Designing a nanobody against an actinomycete integrase

How does a binder grip a surface where greasy side chains lie among charged ones, and where helices give way to glycine-containing loops? It must cover the nonpolar parts without stranding polar groups away from water. This is the problem posed by our target, an integrase from Actinomycetes, or possibly one domain of it.

The target sequence is: MAACKAVRGMTREELLALPVAVDLDTANKALTIGRSTGYALAKRGEYPVTVLKLGNAYRVVTEELHRLLGVTVGGGAGGTGLAA

The starting nanobody is: QVQLVESGGGLVQAGGSLRLSCAVSGRTLDIVAVGWFRQAPGKEREFVATIWWRVGFALYADSVKGRFTISRDTAKNMVFLQMNSLKIEDTALYYCAVRELEDREYLDSVEGYSYWGQGTQVTVSS

The predicted pose of the binder on its target:
């Protein structure tokens, strides 16, 4: 059922479309955690996935978000997971 | 599709400890997080703690941070809440809840979880 008033995290399709690495705001949205909470976790080294700090910028590898959220759990495809 | 059964509640004196358990069964491959919420009489259900199923990282409400510890055993499909230094205001019905990928509300909100247990009562006496 669509929820017109719901705060939207990301759909499976949106998660799969992310670039290889994303900023912290994008990662927080994917994980549905608040911005201030996400920044605090990253600063304390308690973010649920690996956070790379490059100068004053935080970067998160999209593959780790996919693994945590189970975006490809169950193989997604009908079969043994054979690569193309 | 997911079933949850809480246990371990009871009566304890202030300053004491209890350990709650949540057994998760059914379709468990889609679990993103398992959380604990509580509801005191006359109050709304509130977030206590949650743990990311696949990575074991935890998030806590400020009111319990440093006193409560959430953990999970993925081999046994169990989640635990160790509650130390209990206060009278911790008295509540405690629920475990499951979050899946399709749950897109905030991780620390009731609306962020689709499957719920029946609850286990924790009563802290002076």
């Amino acid at each position: 059922m669509a929820a017109c008033k719901a705060v939207r995290g990301m759909t499976r399709e949106e998660l799969l479309a992310l670039p290889v690495a994303v900023d912290l705001d994008t990662a927080n949205k994917a994980l549905t955690i608040g911005r201030s909470t996400g920044y605090a976790l990253a600063k304390r080294g308690e973010y649920p996935v690996t956070v790379l700090k490059l100068g004053n910028a935080y970067r998160v590898v999209t593959e780790e978000l996919h693994r945590l959220l189970g975006v490809t759990v169950g193989g997604g495809a009908g079969g043994t997971g054979l690569a193309a | 599709q997911v079933q949850l059964v809480e246990s371990g509640g009871g009566l304890v004196q202030a300053g004491g400890s209890l350990r709650l358990s949540c057994a998760v069964s059914g379709r468990t491959l889609d679990i993103v997080a398992v959380g604990w919420f509580r509801q005191a009489p006359g109050k709304e259900r509130e977030f206590v703690a949650t743990i990311w199923w696949r990575v074991g990282f935890a998030l806590y409400a400020d009111s319990v941070k440093g006193r409560f510890t959430i953990s999970r055993d993925t081999a046994k499909n169990m989640v635990f809440l160790q509650m130390n230094s209990l206060k009278i205001e911790d008295t509540a019905l405690y629920y475990c809840a499951v979050r899946e990928l399709e749950d897109r509300e905030y991780l620390d909100s009731v609306e962020g979880y689709s499957y719920w247990g029946q609850g286990t009562q924790v009563t802290v006496s002076s």

Residues are numbered sequentially along each chain, not by an antibody scheme. All structures and outcomes here come from computation, not measurement. Mutations are in the binder, and each variant is made from and compared with the template, the best design so far.

What happens with L101S, in CDR3? The variant is far less likely to bind, by the model. Leu101 rests against target Arg12 and Val71, whereas with serine the binder cannot be placed reliably. A small polar side chain probably leaves that patch uncovered.

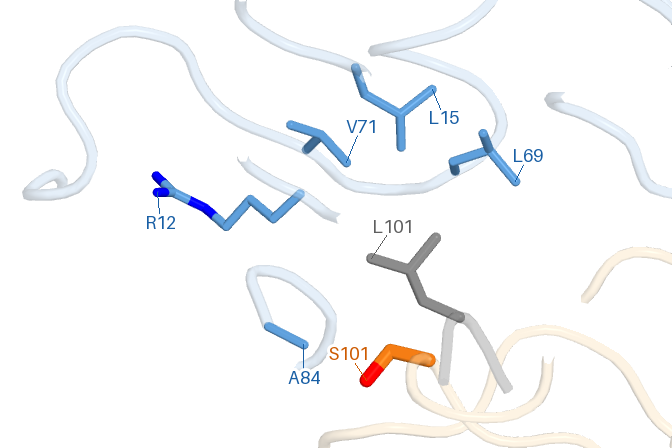
L101S near target Arg12, Leu15, Leu69 and Val71, with the old side chain gray, the new one orange and target residues blue. In every panel, a dashed line is a polar contact in that particular model; some don't hold up in repeat predictions, and the text doesn't count them.

How does the longer glutamine of L101Q fare? It is predicted to be deleterious. Gln101 only grazes target Arg12, Leu15, Leu69, Gly70 and Val71. Its amide seems a poor substitute for leucine among largely nonpolar neighbors.

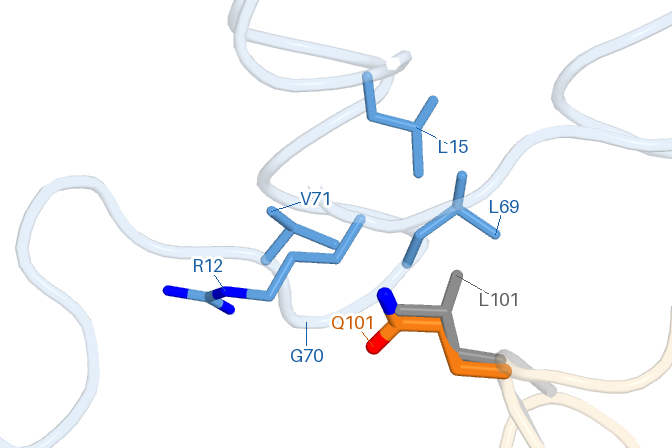
L101Q with target Arg12, Leu15, Leu69, Gly70 and Val71.

What about V32I/L107P, spanning CDR1 and CDR3? The calculation strongly disfavors the pair and finds no dependable arrangement of the complex. In the template, Val32 touches target Leu69, while Leu107 lies against target Ile33 and shares a backbone hydrogen bond with target Thr32. Proline lacks a backbone NH and could disrupt that pairing, but the two mutations cannot be separated here.

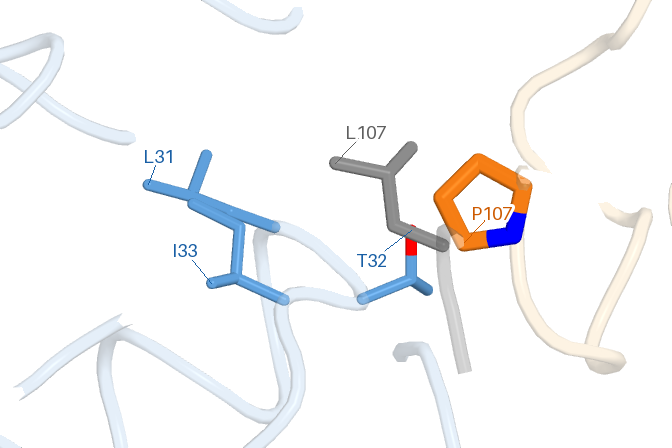
L107P beside target Leu31, Thr32 and Ile33.

What does a positive charge do in L101R? It is predicted to destabilize the complex greatly. Leucine's contacts with target Arg12 and Val71 give way to an uncertain binding mode. Repulsion from Arg12 may add to the cost of putting a polar group here.

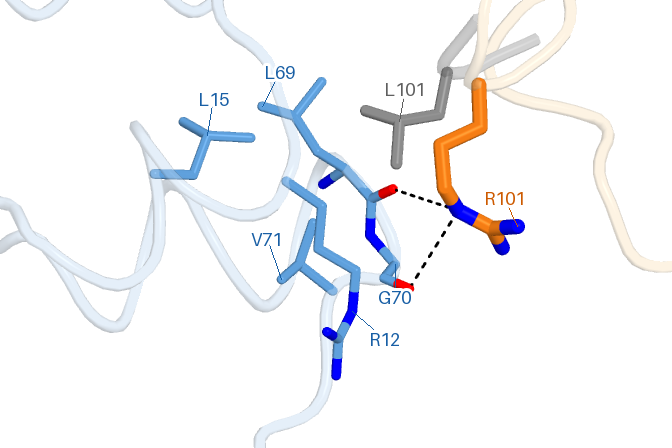
L101R with target Arg12, Leu15, Leu69, Gly70 and Val71.

Does W52F, in CDR2, make a difference? It is predicted to be neutral. Phenylalanine keeps tryptophan's contacts with target Pro48 and Leu68 but loses target Leu31, and binder Arg54 stops leaning on Leu68. The smaller ring apparently covers enough, but with no gain, Trp52 stays.

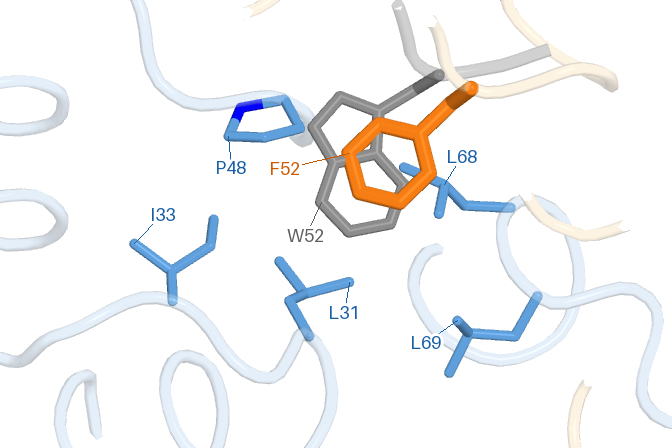
W52F among target Leu31, Ile33, Pro48, Leu68 and Leu69.

And F57I, in the same loop? This mutation is predicted to be beneficial and enters the template. Phe57 touches target Glu46, Tyr47 and Pro48, while isoleucine touches only Pro48, and binder Trp52 loses target Leu31. The contacts do not explain the gain, though a bulky ring may sit awkwardly beside the charged Glu46.

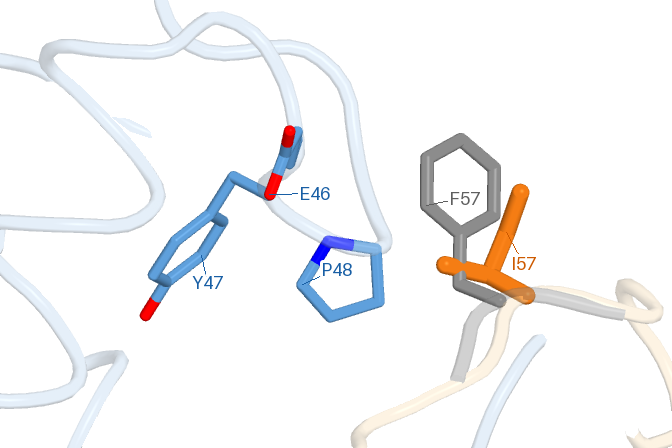
F57I beside target Glu46, Tyr47 and Pro48.

How is the aromatic ring of L101F received? The calculation disfavors it. Phenylalanine keeps target Arg12 and Val71 and adds Thr11, Leu15 and Leu69. However, binder Arg104 loses its backbone bond to target Gly9 and its contact with Met10, and binder Leu107 leaves target Ile33. The ring seems to gain its contacts by displacing the rest of CDR3.

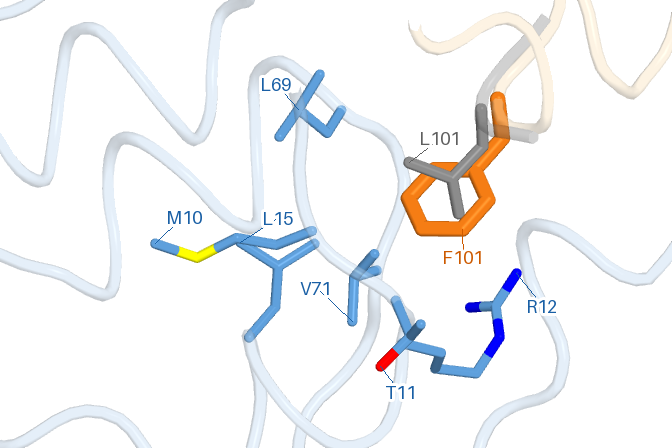
L101F with target Met10, Thr11, Arg12, Leu15, Leu69 and Val71.

What comes of L107V? The variant is about as likely to bind as the template, by the model, and is not retained. Valine loses target Ile33 but preserves the backbone bonds to target Thr32. Binder Glu105 gains a bond to Thr32 as binder Arg104 loses one to target Gly9. The backbone at 107 may matter more than the length of its side chain.

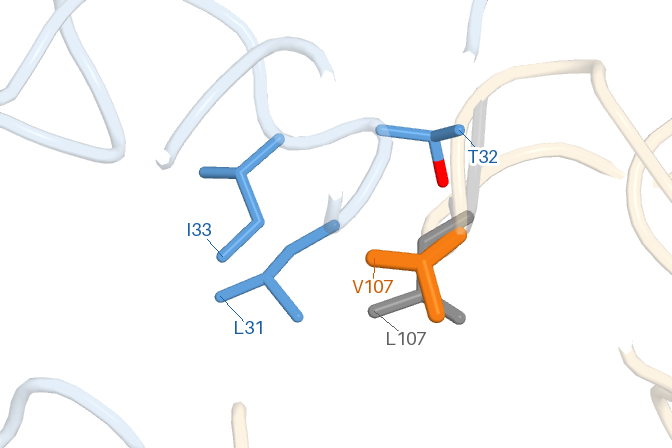
L107V beside target Leu31, Thr32 and Ile33.

What does R99Q do in CDR3? It is predicted to stabilize the complex, so it is carried forward. Arginine both presses against target Thr32 and hydrogen bonds to it, and glutamine keeps just the bond. Binder Arg104 also gains a backbone bond with target Arg8. A shorter, uncharged partner may let the loop settle more closely.

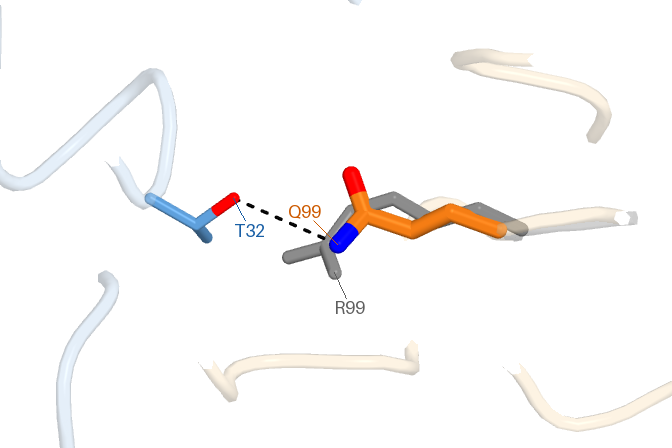
R99Q with target Thr32.

Further along that loop, what about R104N? The model makes this variant much less likely to bind. Arg104 pairs its backbone with target Arg8 and Gly9, lies along Gly9 and Met10, and hydrogen bonds to the backbones of Met10 and Ala30. Asparagine retains only the interactions with Gly9, probably because it is too short to bridge these two stretches of the target.

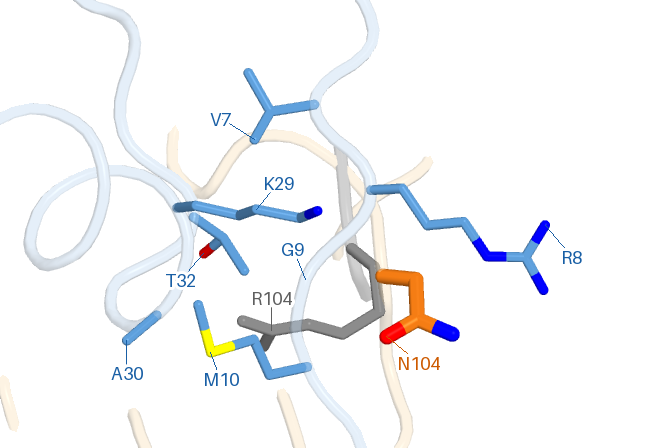
R104N near target Arg8, Gly9, Met10 and Ala30.

Does L29S, in CDR1, change anything? The calculation is indifferent to it, and the template stands. Leu29 has no lasting contact with the target, and serine merely brushes target Gly75, so little is at stake.

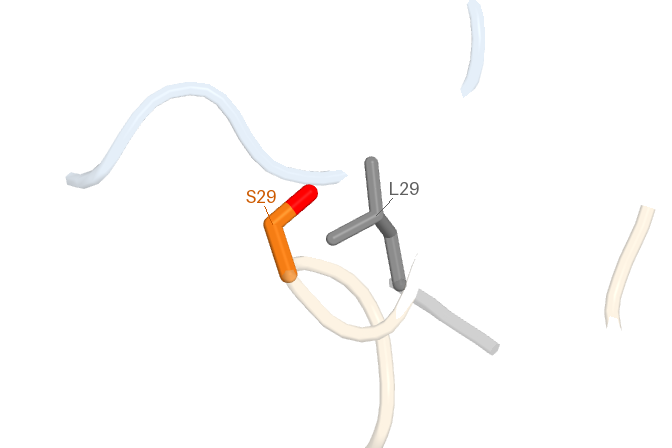
L29S, with no target residue close enough to be drawn.

What if E111Q removes a negative charge from CDR3? The predicted effect is neutral, and Glu111 remains. Neither side chain engages the target consistently, which suggests that this charge contributes little to the interface.

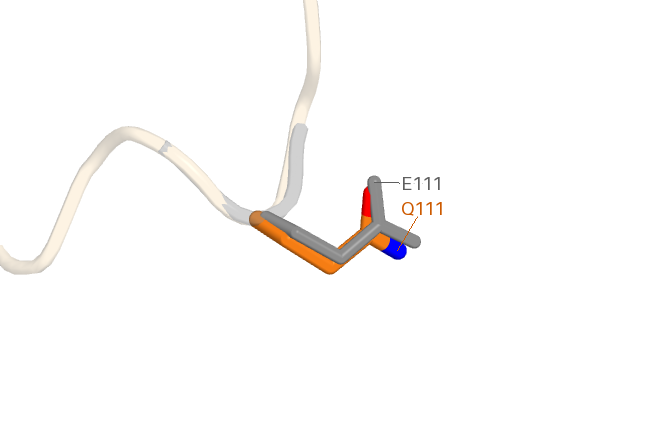
E111Q, which has no target residue near enough to show.

How do two conservative mutations, W52F/L107I, behave together? They are predicted to be deleterious. Trp52 now reaches target Ile33, Leu41, Pro48 and Leu68, and phenylalanine keeps only the last two. Ile107 retains backbone bonding to target Thr32 but also loses Ile33. Binder Leu59 leaves target Thr37, and binder Arg104 leaves target Met10. W52F alone was tolerated in an earlier template, so uncovering Ile33 from both positions may be the cost, though neither mutation is isolated on this one.

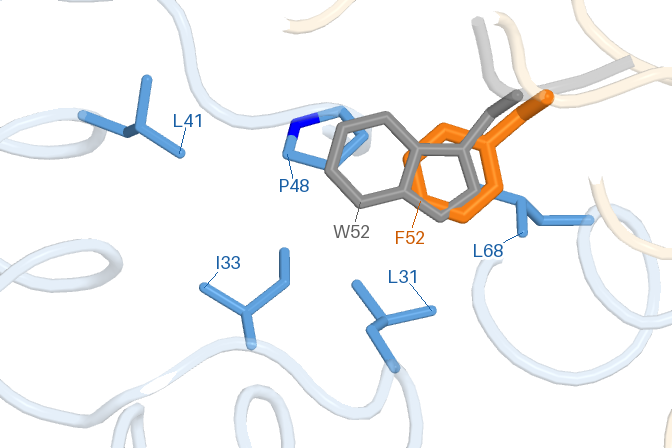
W52F among target Leu31, Ile33, Leu41, Pro48 and Leu68.

What follows from R54G/L101V, in CDR2 and CDR3? The pair is heavily disfavored by the calculation. Glycine gives up Arg54's contact with target Leu68 and its hydrogen bond to that residue's backbone. Val101 keeps target Val71 but loses Arg12, and binder Arg104 and Tyr106 both lose interactions with target Arg8. Either shortened side chain could be responsible, or both.

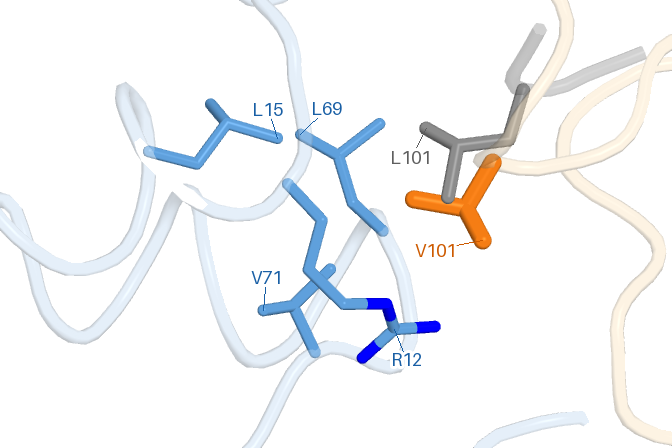
L101V with target Arg12, Leu15, Leu69 and Val71.

What about I57K/E105Y, also across those two loops? This variant is more likely to bind, by the model, and becomes the template. Lysine keeps isoleucine's contact with target Pro48, and its charge may suit nearby target Glu46. Tyrosine trades Glu105's backbone bond to target Thr32 for contact with target Ala6. Either mutation could account for the gain.

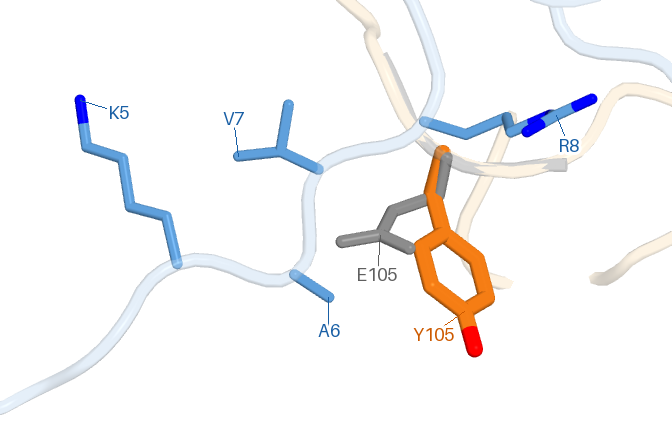
E105Y beside target Lys5, Ala6, Val7 and Arg8.

How do the aliphatic side chains of R54I/Y105L compare? They are predicted to destabilize the complex. Arg54 bonds to the backbones of target Leu68 and Leu69 and touches Leu68 and Gly70, whereas isoleucine only meets target Arg67. Leu105 swaps target Ala6 for Arg8 and regains a backbone bond to Thr32. Binder Leu101 picks up target Val71, but binder Arg104 no longer lies along target Gly9, Met10 and Thr11. Arginine is well suited to the exposed carbonyls at a helix end, so its loss is a plausible cause, although position 105 may contribute.

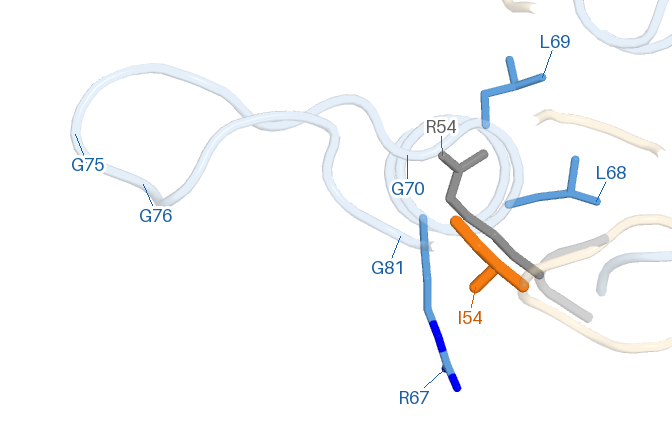
R54I near target Arg67, Leu68, Leu69 and Gly70.

The best design overall carries F57K/R99Q/E105Y relative to the start, with position 57 having passed through isoleucine. It is predicted to be far more likely to bind than the starting nanobody, and its interface is modelled with confidence.

Its sequence is: QVQLVESGGGLVQAGGSLRLSCAVSGRTLDIVAVGWFRQAPGKEREFVATIWWRVGKALYADSVKGRFTISRDTAKNMVFLQMNSLKIEDTALYYCAVQELEDRYYLDSVEGYSYWGQGTQVTVSS

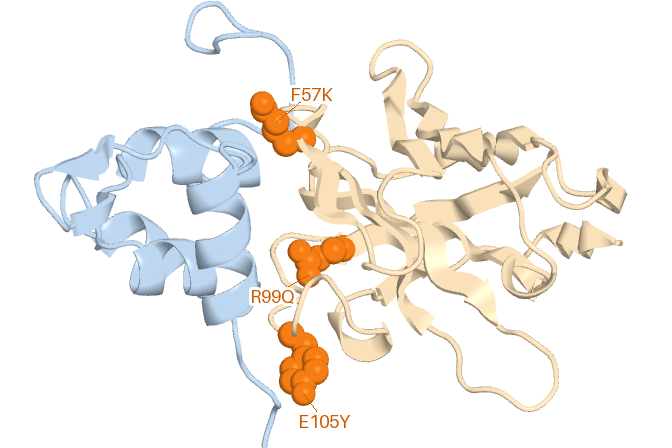
The final complex, with the target pale blue, the binder pale orange and the side chains that differ from the start as orange spheres.

So what does this target want from a binder? In CDR3, the predictions favor leucine at 101, beside target Arg12, over polar, charged or aromatic replacements. They favor the long arginine at 104, along target Arg8 to Thr11, and glutamine over arginine at 99, bonded to target Thr32. Position 107 appears to need a backbone that can pair with Thr32, which makes proline a risk.

In CDR2, the predictions favor keeping Trp52 over target Ile33, Pro48 and Leu68, and Arg54 at the backbone of target Leu68 and Leu69, though the losses there come from paired mutations. At 57 they prefer a nonaromatic side chain against target Pro48, with lysine supported only together with Tyr105. Binder positions 29 and 111 seem to offer little. Above all, the predictions argue against shortening Arg104, or adding bulk at 101 at the expense of CDR3's hold on the target backbone.